# Nanobody substitutions against a Blastocatellia MFS transporter

The nanobody covered a surface of helices and adjoining loops on a protein annotated as an MFS transporter from unclassified Blastocatellia. The target sequence may represent a single domain. All structures and binding outcomes here were computational predictions, computed by a model and not measured in any experiment.

Target: MKSEFKFHDVLRVRFADTDLQGIVFNGNYLTYYDNAWTEYFRAMGLTYGFLLESGVDTVLARTSIEFKSVARFDDLLEVYARISSMGRTSLIFDFEIYPKDEDRLISKAISVYVCVDPKTLGKIEVPEWLRGQISEFEEREFRN

Starting nanobody: EVQLVESGGGLVQAGGSLRLSCVASGITIKNNIMAWYRQPPGNERDWVATIVKRATGYADSVKGRFTVSRDNAKNTLYLQMNSLEPEDTATYYCWDNTNKIWGQGTLVTVSS

Numbering runs sequentially along each chain, without an antibody numbering scheme.

At the start, binder Ile33 in CDR1 lay against target Leu46 and Phe50. In CDR2, Thr50, Val52 and Ala55 gathered around target Trp129, and Lys53 formed a salt bridge with target Glu136. In CDR3, Trp95 and Asn97 met target Phe50, with Asn97 also hydrogen-bonded to the target's Gly45 backbone. Framework residues Tyr37 and Trp47 rested on target Glu53. Every substitution below was made in the binder and compared with the best design so far.

## p.Thr28Glu

The p.Thr28Glu variant ranked about level with the starting design, which was retained. Neither threonine nor glutamate at this CDR1 position made a steady contact with the target, so the added charge apparently had no partner.

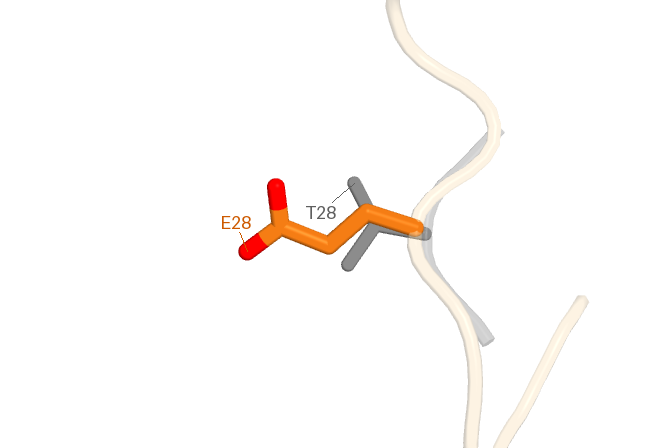
The p.Thr28Glu site, with no target residue near enough to draw; close-ups show old side chains in gray, new ones in orange and target residues in blue. These views use one predicted model apiece and draw its polar contacts as dashes; the description keeps to bonds found in a majority of the models.

## p.Thr50Met

The p.Thr50Met substitution was expected to enhance affinity greatly and was carried forward. Threonine had touched target Trp129, whereas methionine reached both Trp129 and Phe50. A flexible, nonpolar side chain plausibly suited these two aromatic rings better than a small one bearing a hydroxyl. Binder Arg54 also gained a salt bridge with target Glu136.

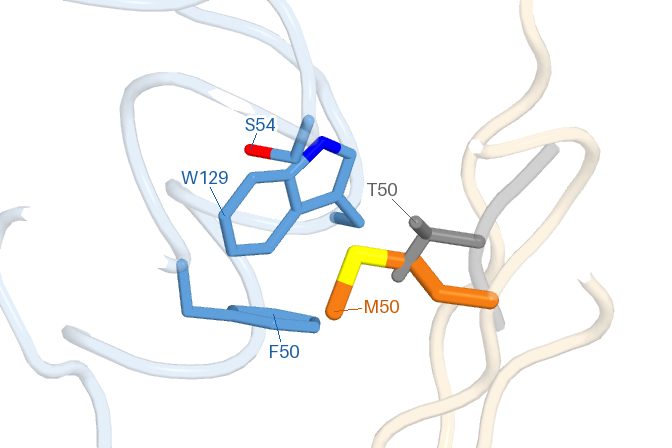
p.Thr50Met with target Phe50, Ser54 and Trp129.

## p.Ala35Pro, p.Lys53Ala and p.Arg54Tyr

Together, p.Ala35Pro, p.Lys53Ala and p.Arg54Tyr ranked far lower and were dropped. The variant could not be placed reliably on the target. It lacked both CDR2 charges that had paired with target Glu136, while proline at CDR1 position 35, previously without a steady contact, may have distorted the backbone. The three effects could not be separated.

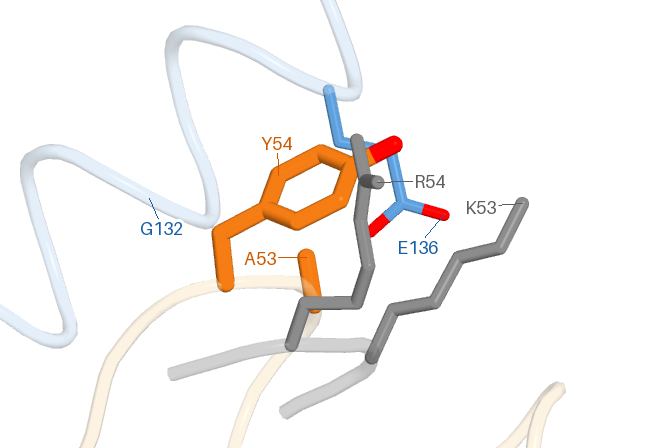
p.Lys53Ala and p.Arg54Tyr with target Gly132 and Glu136.

## p.Asn97Val

The p.Asn97Val substitution was predicted to weaken binding sharply and was not kept. Valine still lay against target Phe50, but its side chain could not reproduce asparagine's hydrogen bond to the Gly45 backbone. The salt bridge from binder Arg54 also disappeared. Nonpolar contact alone seemed insufficient at this CDR3 position.

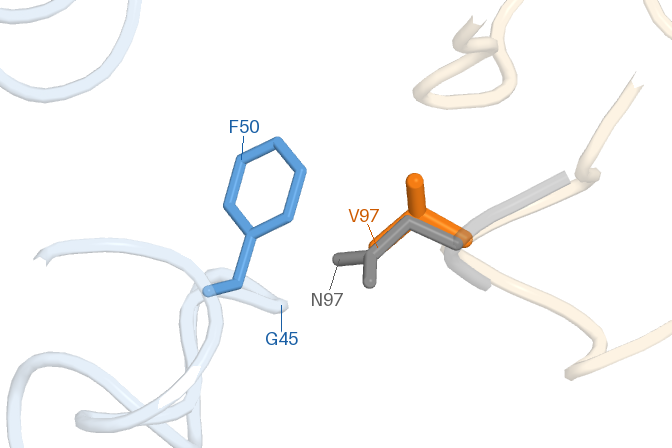
p.Asn97Val with target Gly45 and Phe50.

## p.Arg54Phe

With p.Arg54Phe, predicted affinity was essentially unchanged, and arginine stayed. Phenylalanine rested against target Glu136 in place of the salt bridge. That charge pair therefore looked dispensable, perhaps because the ring's contact compensated or because binder Lys53 was still available to the glutamate.

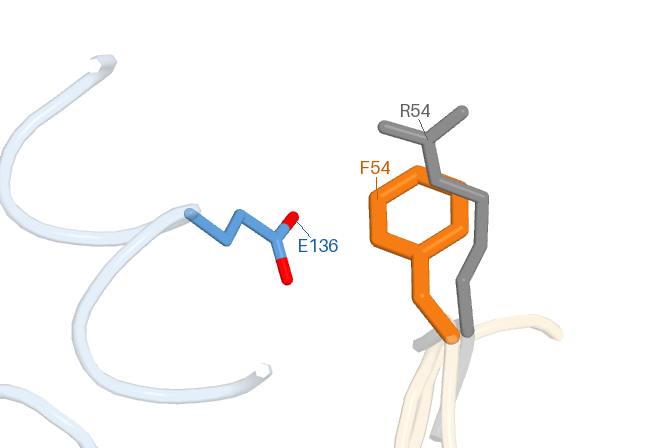
p.Arg54Phe with target Glu136.

## p.Ile33Trp

The calculation strongly disfavored p.Ile33Trp, so isoleucine remained. It had fitted against target Gly45 and Phe50, whereas the tryptophan variant yielded no dependable binding arrangement. The large, rigid indole was probably too bulky for this space.

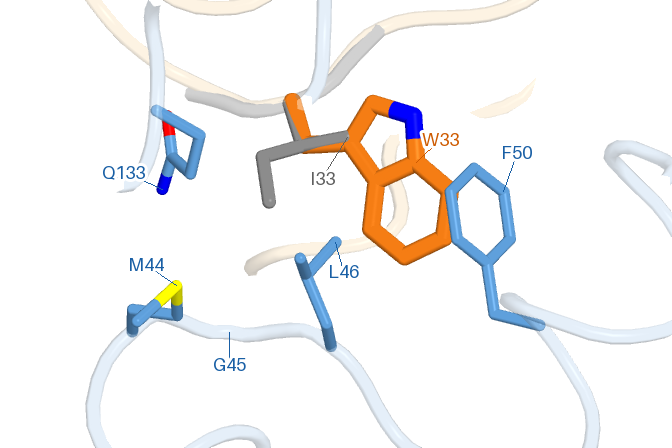
p.Ile33Trp, overlaid on the earlier design's pose, with target Met44, Gly45, Leu46, Phe50 and Gln133.

## p.Val52Ile

The p.Val52Ile variant was expected to be a much weaker binder and was set aside. Valine had contacted target Gln133, and isoleucine touched both Gln133 and Trp129, while binder Arg54 lost its salt bridge. The added contact did not explain the decline, though one more methyl group may have pushed CDR2 out of position.

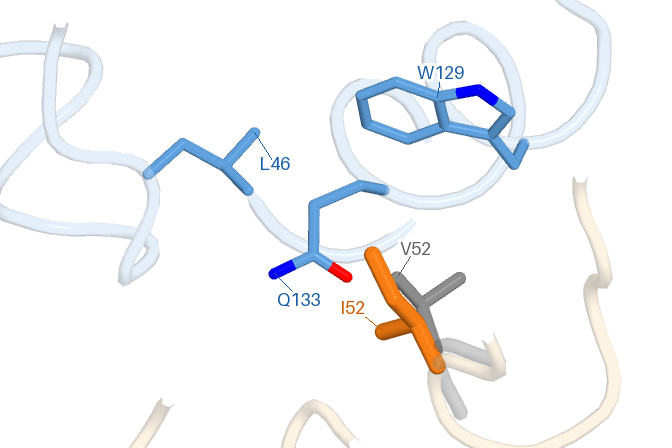
p.Val52Ile with target Leu46, Trp129 and Gln133.

## p.Met50Ser

Introducing p.Met50Ser was expected to reduce affinity severely, and methionine was retained. Where methionine had spanned target Phe50 and Trp129, serine left the complex without a well-defined pose. A short, polar side chain presumably left those rings poorly covered.

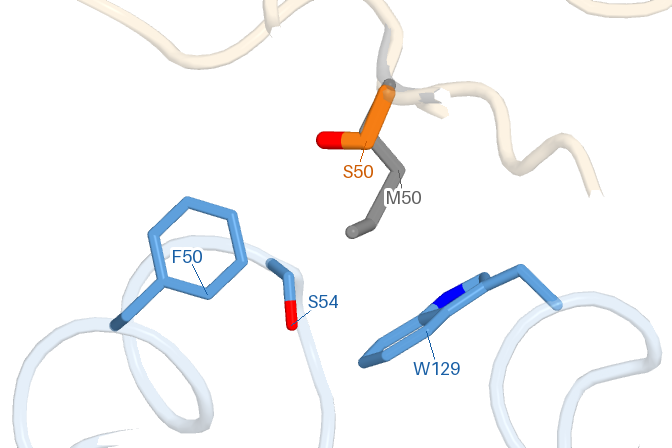
p.Met50Ser, overlaid on the earlier design's pose, with target Phe50, Ser54 and Trp129.

## p.Ala55Ser

The p.Ala55Ser variant ranked lower and was discarded. Both residues at this CDR2 position lay against target Trp129, so the contacts offered no clear explanation. The hydroxyl may have added unwelcome bulk or polarity beside the ring.

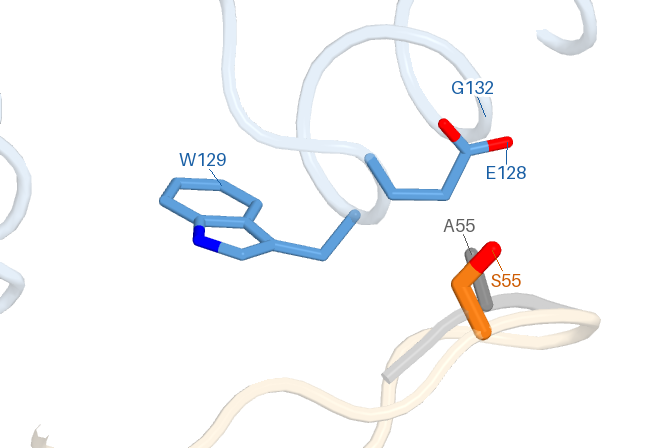
p.Ala55Ser with target Glu128, Trp129 and Gly132.

## p.Val52Thr

The calculation was indifferent to p.Val52Thr, and valine stayed. Threonine only grazed target Gln133, and the salt bridge from binder Arg54 was lost again, this time without apparent cost. Threonine's close resemblance to valine in size and branching may have made it tolerable.

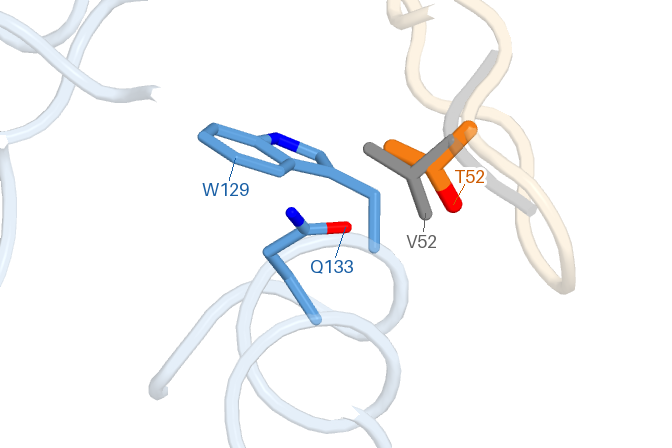
p.Val52Thr with target Trp129 and Gln133.

## p.Ala55Gly

The p.Ala55Gly substitution was predicted to strengthen binding and joined Met50 in the best design so far. Glycine kept only a marginal contact with target Trp129, but neighboring binder Arg54 gained one with target Gly132. Removing the methyl group may have let the loop settle closer to the helix, consistent with the larger serine ranking lower.

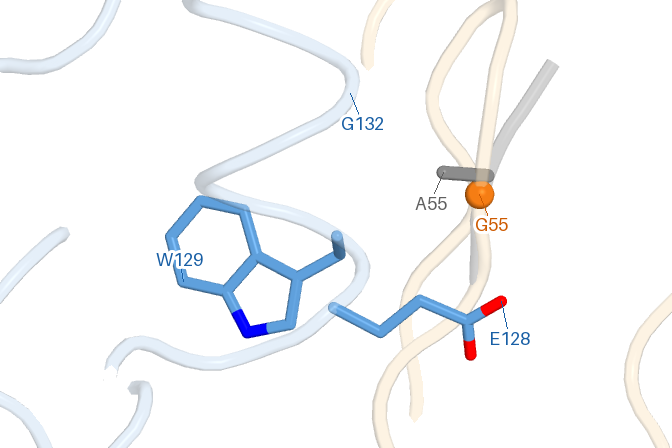
p.Ala55Gly with target Glu128, Trp129 and Gly132.

## p.Thr28Glu, p.Ile29Leu and p.Met50Val

The combination of p.Thr28Glu, p.Ile29Leu and p.Met50Val was favored by the calculation, and all three were carried forward. CDR1 positions 28 and 29 had no steady target contact before or after. Valine preserved methionine's contacts with target Phe50 and Trp129, and binder Ala35 now reached Phe50 too. A more compact side chain may have allowed a closer approach, but no single substitution could be credited, although p.Thr28Glu alone had earlier been neutral.

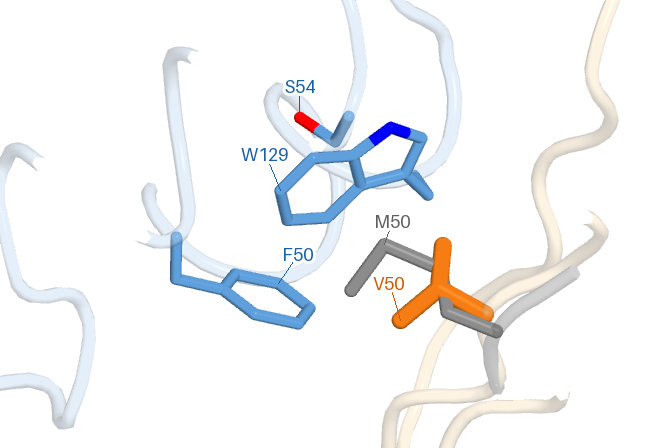
p.Met50Val with target Phe50, Ser54 and Trp129.

## p.Asn97Asp

The p.Asn97Asp variant was expected to be a weaker binder and was not adopted. Aspartate kept the contact with target Phe50, which binder Tyr37 and Trp95 now also touched, but the hydrogen bond to the Gly45 backbone was lost. Aspartate resembles asparagine in shape yet lacks its amide donor. Together with the valine result, this suggested that the hydrogen bond mattered.

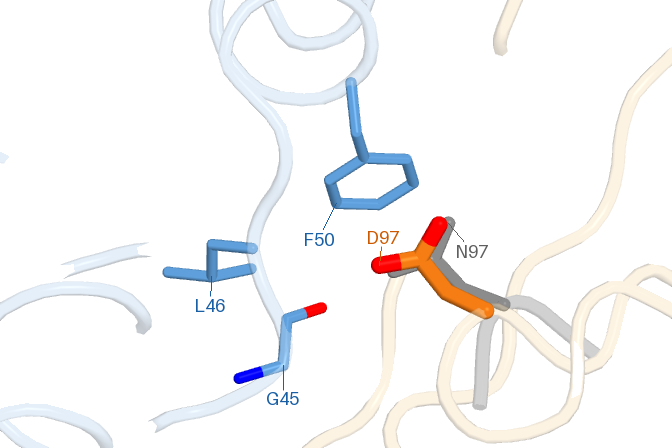
p.Asn97Asp with target Gly45, Leu46 and Phe50.

## p.Val50Thr, p.Arg54Lys and p.Gly57Ala

Combining p.Val50Thr, p.Arg54Lys and p.Gly57Ala in CDR2 was predicted to weaken binding greatly, and none was kept. Threonine retained target Phe50 and hydrogen-bonded to target Ser54 but lost Trp129. Arginine had lain along target Gly132, Ser135 and Glu136, with salt bridges to Glu136 and Glu141, while lysine made only glancing contacts. Ala57 pressed on Trp129, which glycine had merely brushed, and binder Val52 lost target Gln133. Any of these changes could have contributed.

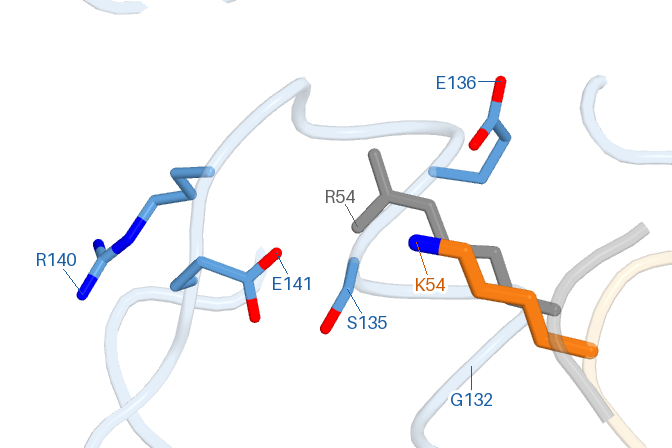
p.Arg54Lys with target Gly132, Ser135, Glu136, Arg140 and Glu141.

## p.Val50Ile

The p.Val50Ile variant ranked about the same as the best design so far, so valine remained. Both side chains contacted target Phe50 and Trp129. This position seemed to accept nonpolar residues of several sizes, unlike position 52, where the same substitution had been costly.

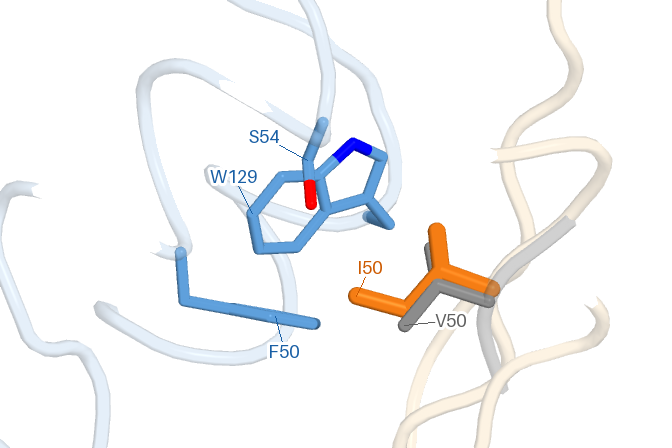
p.Val50Ile with target Phe50, Ser54 and Trp129.

## p.Val52Ser

The p.Val52Ser substitution was expected to reduce affinity and was dropped. Serine stayed against target Trp129 and hydrogen-bonded to its backbone, but gave up Gln133. Binder Ile33 also lost its contact with target Gly45, as did binder Tyr37 with target Glu53. With threonine tolerated and isoleucine disfavored, matching valine's size appeared to matter more than gaining a hydrogen bond.

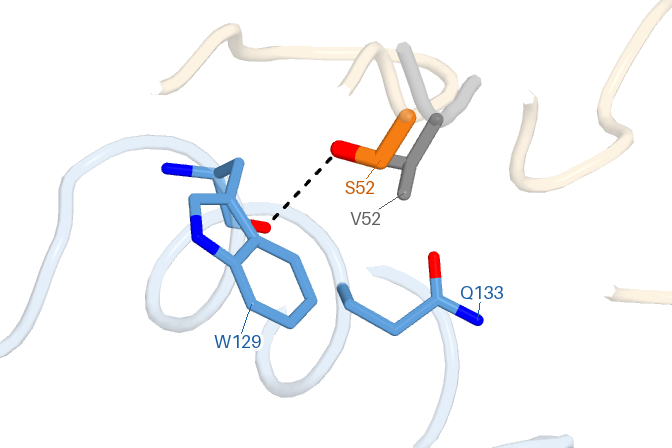
p.Val52Ser with target Trp129 and Gln133.

## The overall best design

The best design carried p.Thr28Glu, p.Ile29Leu, p.Thr50Val and p.Ala55Gly relative to the start. It ranked far higher than the starting nanobody, and its interface was modelled with confidence.

Final nanobody: EVQLVESGGGLVQAGGSLRLSCVASGIELKNNIMAWYRQPPGNERDWVAVIVKRGTGYADSVKGRFTVSRDNAKNTLYLQMNSLEPEDTATYYCWDNTNKIWGQGTLVTVSS

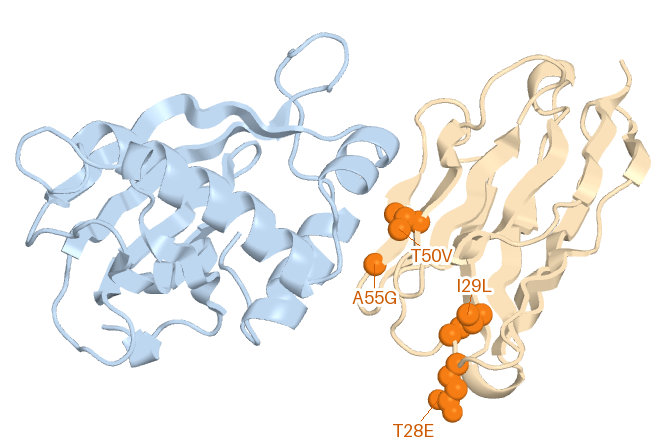
The whole final complex, with the target in pale blue, the binder in pale orange and side chains that differ from the start as orange spheres.

## What the predictions favored on this surface

The predictions favored a nonpolar residue at binder position 50, spanning target Phe50 and Trp129. Methionine, valine and isoleucine all served, while the small hydroxyl-bearing residues fared poorly. Nearby, they preferred isoleucine to tryptophan at position 33, a valine-sized side chain at 52 and glycine at 55. Asparagine was favored at 97, where it hydrogen-bonded to the target's Gly45 backbone.

Binder Lys53 and Arg54 complemented the acidic patch of target Glu136 and Glu141, although phenylalanine was tolerated at 54 and Lys53 was never changed alone. Framework residues Tyr37 and Trp47 covered target Glu53 but went untested.

The changes to avoid, according to the calculations, were extra bulk at positions 33, 52 and 55, serine at 50 or 52, and loss of the amide at 97. An added contact or hydrogen bond did not by itself make a design rank higher.